# Editing a nanobody against a Pseudomonadota sulfurtransferase

The sulfurtransferase target: MVPGRGRGVETVSDESSQLYVAGEPISLDAEGFLVDREHWFPEVAEALADRDGVQLGEDHWWLIEFVRDHHARYGNPPLMRVVVAEYRKRRPDSRGSRDLYRLFPDGPVREACRYGGLPKPDWCI

The starting nanobody, numbered sequentially along its chain: EVQLVESGGGVVQPGGSLRLSCVASRIILSLTIMAWYRQTPGNQRDWLATISTYGTEYYADSVKGRFTVSRDNAKNTVYLQMNSLRPEDTALYYCRDYIRNYWGQGTLVTVSS

This is the structural model for those sequences.
């Protein structure tokens, strides 16, 4: 074992980890994103959320599916303003981005991409 | 009250085929993520295949190339086409709505010579 990198005050090594989902090995990077995106299936999203103590509900799955479809079509995740506009169509009484951050406190697009087996967005949300 | 009802199970010889159906009441299957699982006595349910709301299909390695999941929106039905069946495919087969975590009662598939 080689201790290594992390924040400057820690001795934690920077390493990928492996998760078993339905008997399949799933490799994750240090931030919890899939190393091999082609290994994703919906149970992987549930397993990642379980590690975070998050139970995926209707609106979580909607955003996970939305970002996967958007990435498949355009090669990138949607911008947050696009997500808010589409969310309001399904939830007209929503408070927009506030409700999305309640679902995904560490960033709706970022976390939906992470649970959805997509690359980390270049921007922080 | 949501109900998922599987059908199409039965007894078949090795190498045979069966098509399972999962019909839903009180939900629209094209608006959810549907999956097939199977279970043998004393074991946990094994995931087999999933079809997403956008129609993307996912398969466990153990069934890839032999099983096909599909959806017929007009009939509100999800199917599992099972080809090249083997004795180890003998199990109780379930469909599941991922979003609401509803399960059907199961349909029995027996593959024996």
């Amino acid at each position: 074992m080689v201790p290594g990198r992390g924040r400057g005050v820690e001795t934690v090594s920077d390493e990928s980890s492996q998760l078993y989902v339905a008997g399949e090995p799933i490799s994750l990077d240090a931030e919890g994103f899939l190393v091999d995106r082609e290994h994703w299936f919906p149970e992987v999203a549930e397993a990642l959320a379980d590690r975070d103590g998050v139970q995926l509900g209707e609106d979580h799955w909607w955003l996970i599916e939305f970002v996967r479809d958007h990435h498949a079509r355009y090669g990138n995740p949607p911008l947050m303003r696009v997500v808010v506009a589409e969310y309001r169509k399904r939830r007209p009484d929503s408070r927009g981005s506030r409700d999305l951050y309640r679902l995904f406190p560490d960033g709706p697009v970022r976390e939906a991409c992470r649970y959805g087996g997509l690359p980390k967005p270049d921007w922080c949300i | 009250e949501v109900q998922l009802v599987e059908s199409g199970g039965g007894v078949v010889q090795p190498g045979g085929s069966l098509r399972l159906s999962c019909v839903a009441s009180r939900i629209i299957l094209s608006l959810t993520i549907m999956a097939w699982y199977r279970q043998t006595p004393g074991n946990q349910r094994d995931w087999l295949a999933t079809i997403s709301t956008y129609g993307t299909e996912y398969y466990a390695d153990s069934v890839k190339g032999r099983f096909t999941v599909s959806r017929d929106n007009a009939k509100n039905t999800v199917y599992l086409q099972m080809n090249s069946l083997r004795p180890e495919d003998t199990a109780l087969y379930y469909c599941r709505d991922y979003i609401r975590n509803y399960w059907g009662q199961g349909t029995l598939v027996t593959v024996s010579s």

All structures and effects on binding here were computed, and none has been tested experimentally.

## CDR1 and CDR2

The first variant was p.Ile33Glu/p.Tyr58Val. The binder's Ile33, in CDR1, rested against the target's Trp61 and Glu65, while Tyr58, in CDR2, lay against Trp40, Phe41 and Pro42 and hydrogen-bonded to Arg68. Introducing the pair brought a steep decline in predicted binding, with no reliable pose. An acid beside Glu65 and a lost aromatic ring could each have contributed.

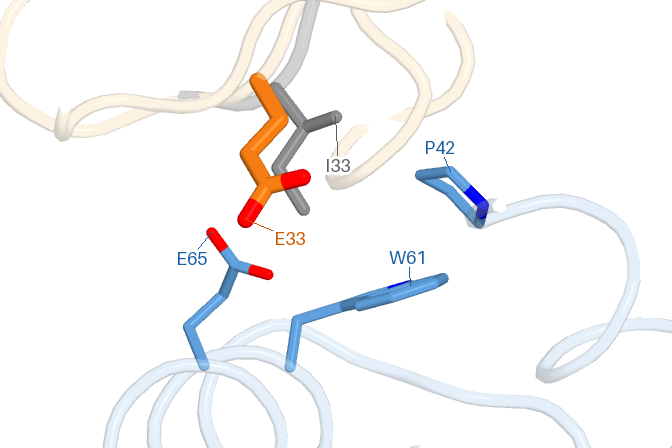
p.Ile33Glu overlaid on the parent's pose near Pro42, Trp61 and Glu65, with the old side chain gray, the new one orange and target residues blue. Dashes in these pictures mark polar contacts in a single prediction; a bond that most other predictions lack is treated as absent in the text.

Next, p.Tyr54Asp replaced a CDR2 ring that leaned on the target's helical Glu65 and Asp69. It made modeled binding much weaker and left the placement uncertain. Aspartate probably offered too little surface while repelling both acids.

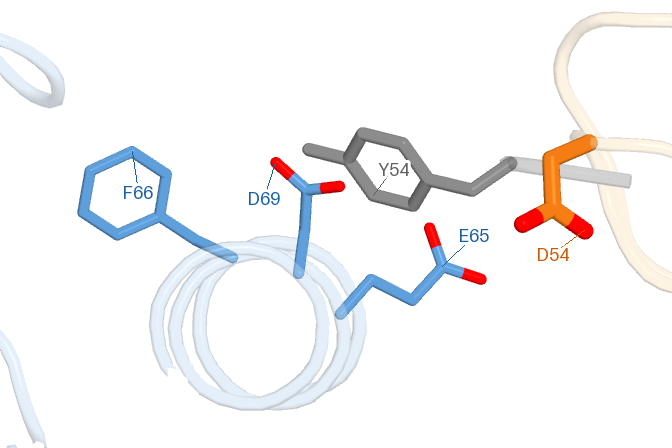
p.Tyr54Asp beside the target's Glu65, Phe66 and Asp69.

In p.Tyr54Ser/p.Tyr58His, the binder changed both the tyrosine over Glu65 and Asp69 and the one spanning Trp40, Phe41, Pro42 and Arg68. With these edits, its expected engagement was severely impaired. No dependable pose emerged, perhaps because both replacements were smaller.

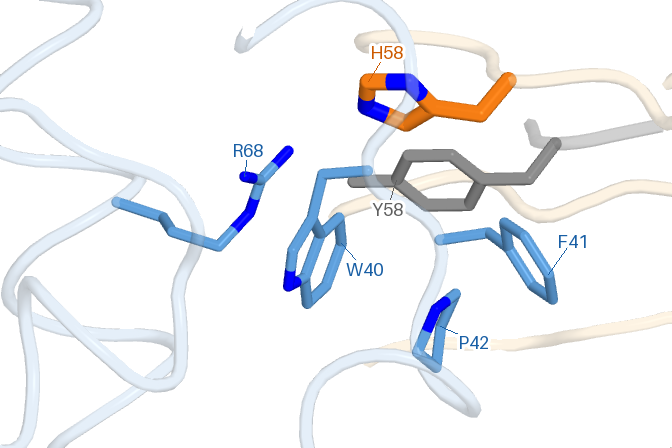
p.Tyr58His with the target's Trp40, Phe41, Pro42 and Arg68.

## CDR2 and CDR3

The variant p.Ser52Thr/p.Ile99Val altered Ser52, which grazed the target's Glu65, and CDR3's Ile99, which sat against Glu58 and Trp61. The result was an improvement in predicted binding. Thr52 brushed Pro42 as well as Glu65, and Val99 kept both contacts. Such small differences did not clearly explain the gain or assign it to either edit. Both entered the parent sequence, the running best.

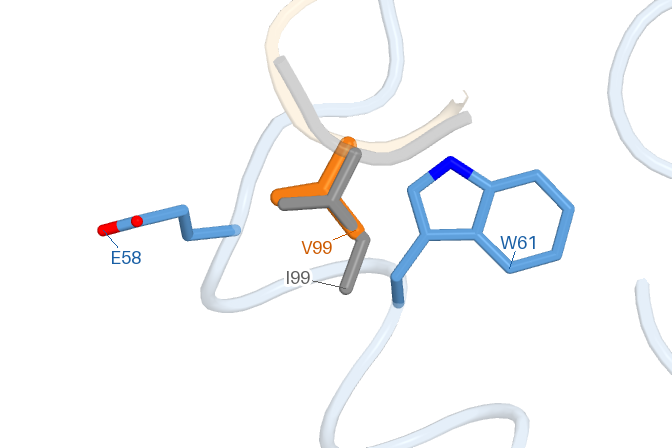
p.Ile99Val next to the target's Glu58 and Trp61.

Then p.Tyr58His/p.Arg96Pro removed the tyrosine bonded to the target's Arg68, along with a CDR3 arginine that now formed salt bridges with Glu43 and Glu46. This made computed binding far weaker, without a trustworthy pose. Proline could not replace the charge and may have distorted the loop, though His58 might also have been responsible.

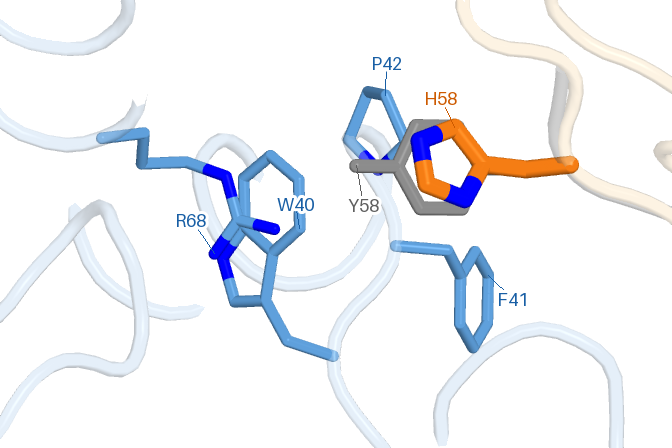
p.Tyr58His overlaid on the parent's pose, with the target's Trp40, Phe41, Pro42 and Arg68.

On its own, p.Tyr58Val tested the ring covering the target's Trp40, Phe41 and Pro42. Once the binder took it on, predicted engagement was badly impaired and the pose became uncertain. Valine presumably could neither cover that patch nor replace the hydrogen bond to Arg68.

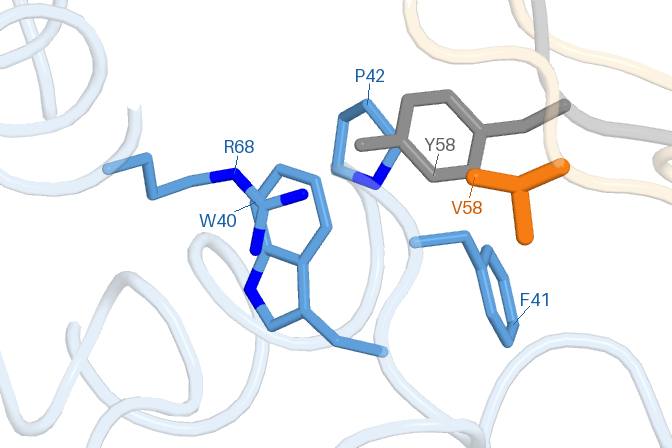
p.Tyr58Val facing the target's Trp40, Phe41, Pro42 and Arg68.

With p.Tyr54Gln, a neutral amide replaced the ring on the target's Glu65 and Asp69. What followed was a decline in modeled binding. Gln54 only skimmed Asp69, suggesting that a flexible polar chain covered this helix less well than tyrosine.

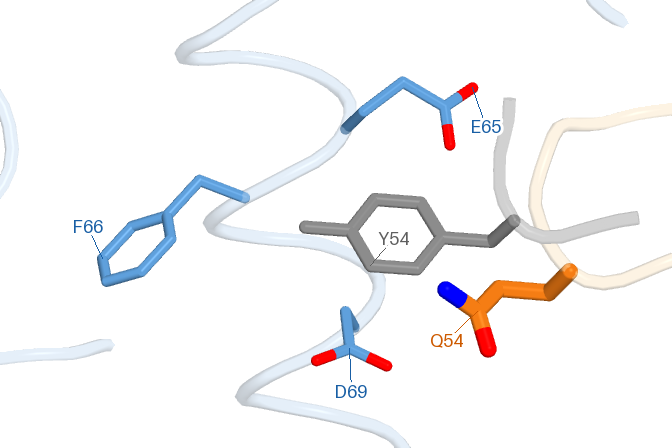
p.Tyr54Gln near the target's Glu65, Phe66 and Asp69.

The variant p.Tyr54Met/p.Tyr98Trp changed that same ring and CDR3's Tyr98, which nestled among the target's Pro42, Glu43, Glu46 and Trp61 and hydrogen-bonded to both the side chain and backbone of Glu43. Together they made predicted binding much weaker, with no convincing pose. Tryptophan's bulk and lack of a hydroxyl were plausible causes, but its effect was not isolated.

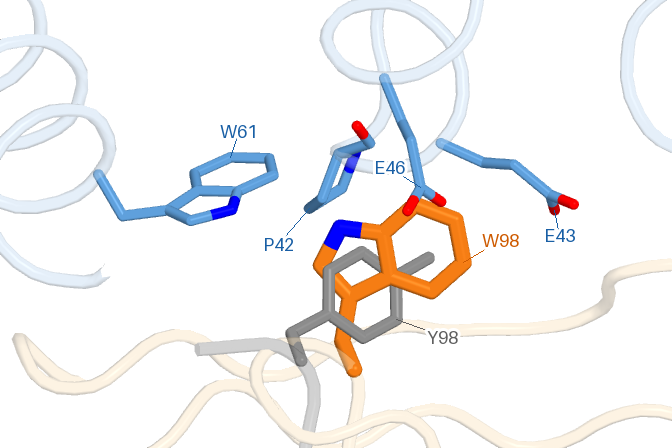
p.Tyr98Trp among the target's Pro42, Glu43, Glu46 and Trp61.

## The surface around the target's Glu58 and Trp61

The edit p.Ile33Met lengthened the CDR1 side chain resting on the target's Trp61 and Glu65. With it, the binder's expected engagement was enhanced. Met33 kept both neighbors and reached Pro42, while the binder's framework Trp47 gained contact with Glu43. The flexible, nonpolar chain likely filled the space between the two helices better, and it joined the parent sequence.

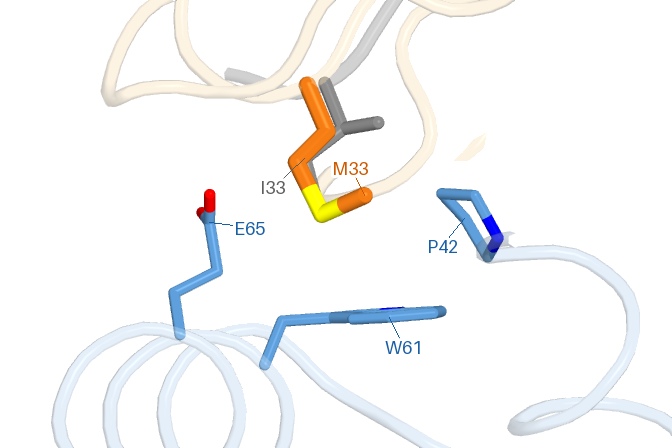
p.Ile33Met against the target's Pro42, Trp61 and Glu65.

Next came p.Arg100Ser in CDR3. Arg100 had begun with a salt bridge to the target's Glu58, but by now only grazed it. Introducing serine gave an improvement in computed binding. Ser100 made no lasting contact with the target, so contacts did not explain the gain, although the arginine apparently had little left to offer. This edit was also carried forward.

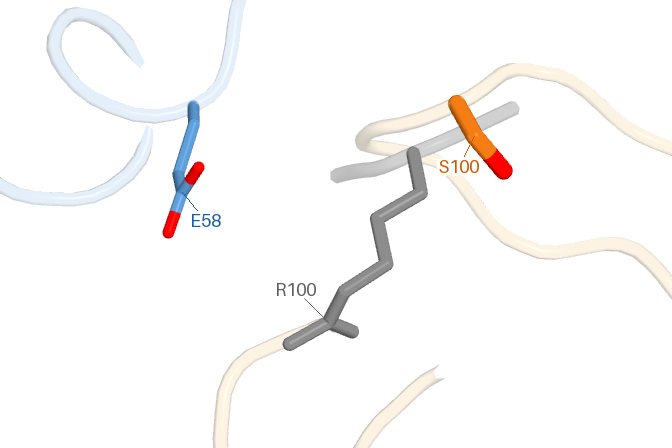
p.Arg100Ser with the target's Glu58.

The edit p.Tyr98Met replaced the ring that touched the target's Pro42, Glu43, Glu46 and Trp61 and hydrogen-bonded to Glu43. It made predicted binding far weaker. Met98 touched all four residues but lost the hydrogen bond, suggesting that nonpolar contact alone was insufficient here.

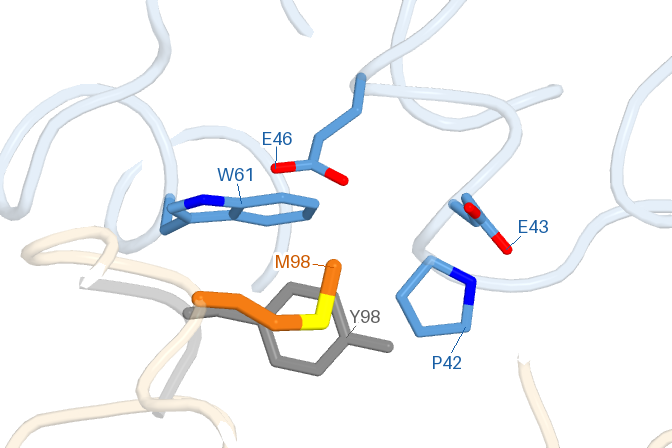
p.Tyr98Met amid the target's Pro42, Glu43, Glu46 and Trp61.

## Where CDR2 met the target

In p.Thr53Arg, the binder exchanged a threonine that held the target's Glu65 through backbone and side-chain hydrogen bonds. Its modeled engagement was sharply impaired. Arg53 kept the backbone bond, lay against Glu65 and formed a salt bridge with it, but also approached the target's Arg90. That repulsion, or the loss of threonine's compact fit, may have outweighed the new charge pair.

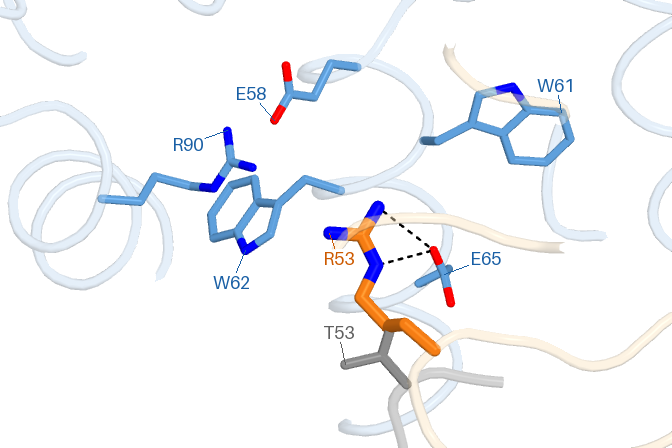
p.Thr53Arg with the target's Glu58, Trp61, Trp62, Glu65 and Arg90.

With p.Tyr58Leu, an aliphatic chain replaced the tyrosine contacting the target's Trp40, Phe41, Pro42 and Arg68. The outcome was a large decline in predicted binding. Leu58 retained only Trp40, and the binder shifted: Tyr54 picked up the target's Phe66, while Trp47 left Ala22, Tyr98 left Glu46, and Asp61 moved away from the like-charged Glu24. Tyrosine's ring and hydroxyl therefore seemed to help position the whole nanobody.

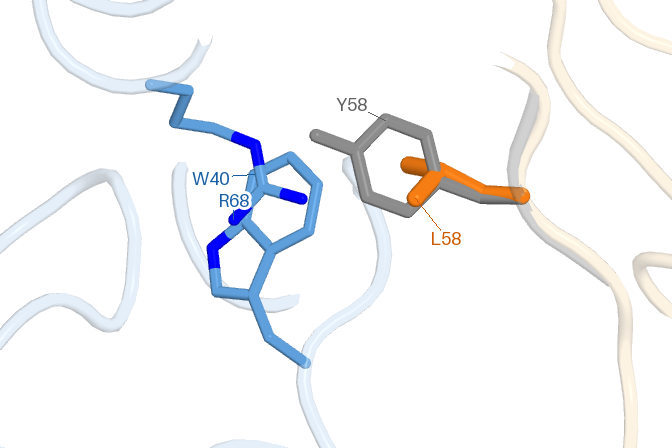
p.Tyr58Leu near the target's Trp40 and Arg68, with the old binder overlaid on the new pose.

## Along the target's acidic helices

The variant p.Tyr54Met/p.Tyr98Met replaced both the ring on the target's Glu65 and Asp69 and the ring bonded to Glu43. It made computed binding weaker. Met54 kept both neighbors and added a backbone hydrogen bond to Glu65, while Met98 again lacked the bond to Glu43. The binder's Thr50 and Thr52 gained hydrogen bonds to Glu43 and Glu65, respectively, but Met33's contact and Thr53's backbone bond with Glu65 disappeared, as did Arg96's bridge to Glu43. The decline was milder than with p.Tyr98Met alone, so Met54 may have partly compensated.

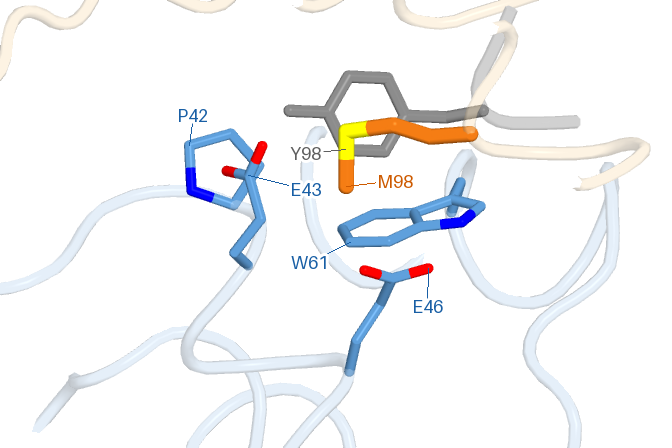
p.Tyr98Met in the double variant, with the target's Pro42, Glu43, Glu46 and Trp61.

The edit p.Tyr98His put a smaller, polar ring where tyrosine reached the target's Pro42, Glu43, Glu46 and Trp61. With it, expected engagement was greatly impaired. His98 hydrogen-bonded to both glutamates but lost Pro42 and Trp61. The binder's Tyr37 settled against Glu43, while Arg96 lost its bridge to that residue. Hydrogen bonds apparently could not substitute for the nonpolar contacts.

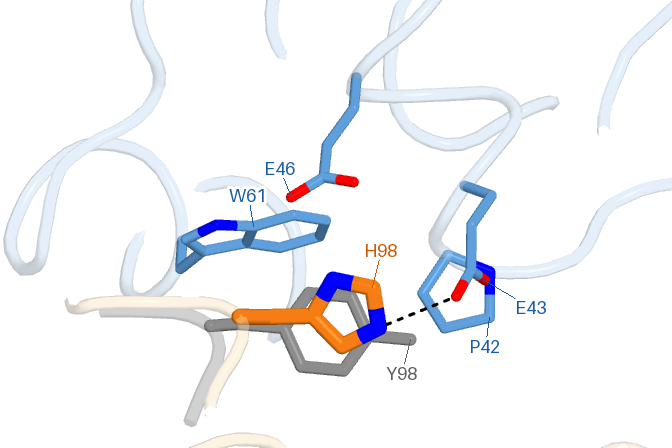
p.Tyr98His beside the target's Pro42, Glu43, Glu46 and Trp61.

In p.Met33Lys/p.Tyr54Lys, positive charges replaced the methionine on the target's Pro42, Trp61 and Glu65 and the tyrosine on Glu65 and Asp69. Introducing them brought a steep decline in predicted binding and no reliable pose. Despite the nearby acids, either lysine may have been costly to bury in place of an uncharged side chain.

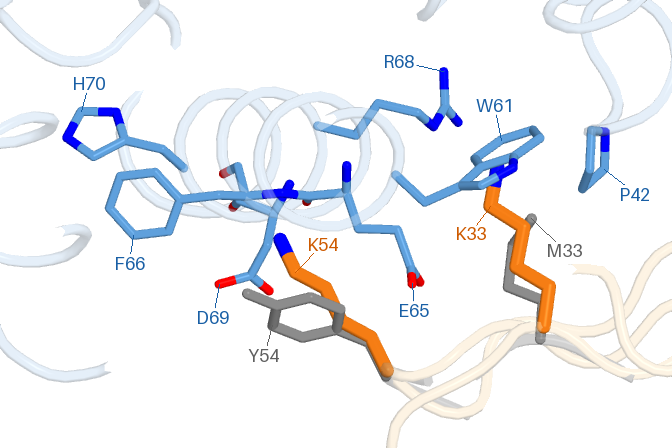
p.Met33Lys/p.Tyr54Lys overlaid on the parent's pose, with the target's Pro42, Trp61, Glu65 and Asp69 among the residues shown.

## What this target wants from a binder

The best design carried p.Ile33Met/p.Ser52Thr/p.Ile99Val/p.Arg100Ser. It had a confidently modeled interface and was predicted to bind far better than the starting nanobody.

Its sequence: EVQLVESGGGVVQPGGSLRLSCVASRIILSLTMMAWYRQTPGNQRDWLATITTYGTEYYADSVKGRFTVSRDNAKNTVYLQMNSLRPEDTALYYCRDYVSNYWGQGTLVTVSS

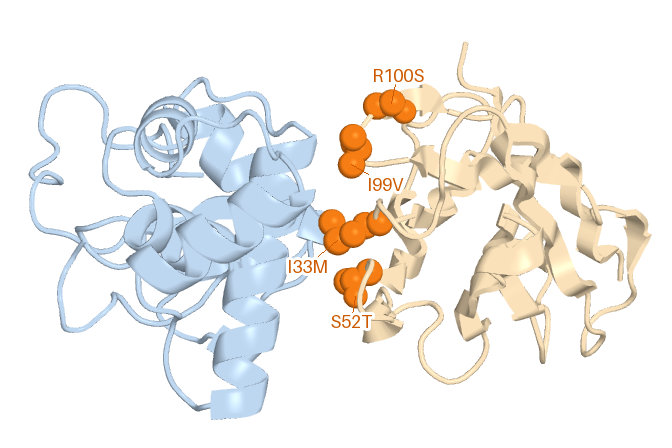
The final complex, with the target pale blue, the binder pale orange and side chains that differ from the start as orange spheres.

The predictions favor tyrosine at binder positions 58 and 98, each combining a broad ring with a hydrogen bond. Tyr58 covered the target's Trp40, Phe41 and Pro42 and bonded to Arg68, while Tyr98 joined Pro42 and Trp61 to the acidic Glu43 and Glu46. They also favor Tyr54 over Glu65 and Asp69, a compact hydrogen-bonding Thr53, and a flexible, nonpolar Met33. Thr52 and Val99 were favored as a pair, and position 100 did better with serine than arginine. Arg96's salt bridges and the framework contacts of Tyr37 and Trp47 look worth preserving, though none was tested alone.

The models argue against shrinking the key tyrosines, placing an acid at position 54, or adding positive charges simply because the surface is acidic. Close-fitting, uncharged side chains generally fared best here.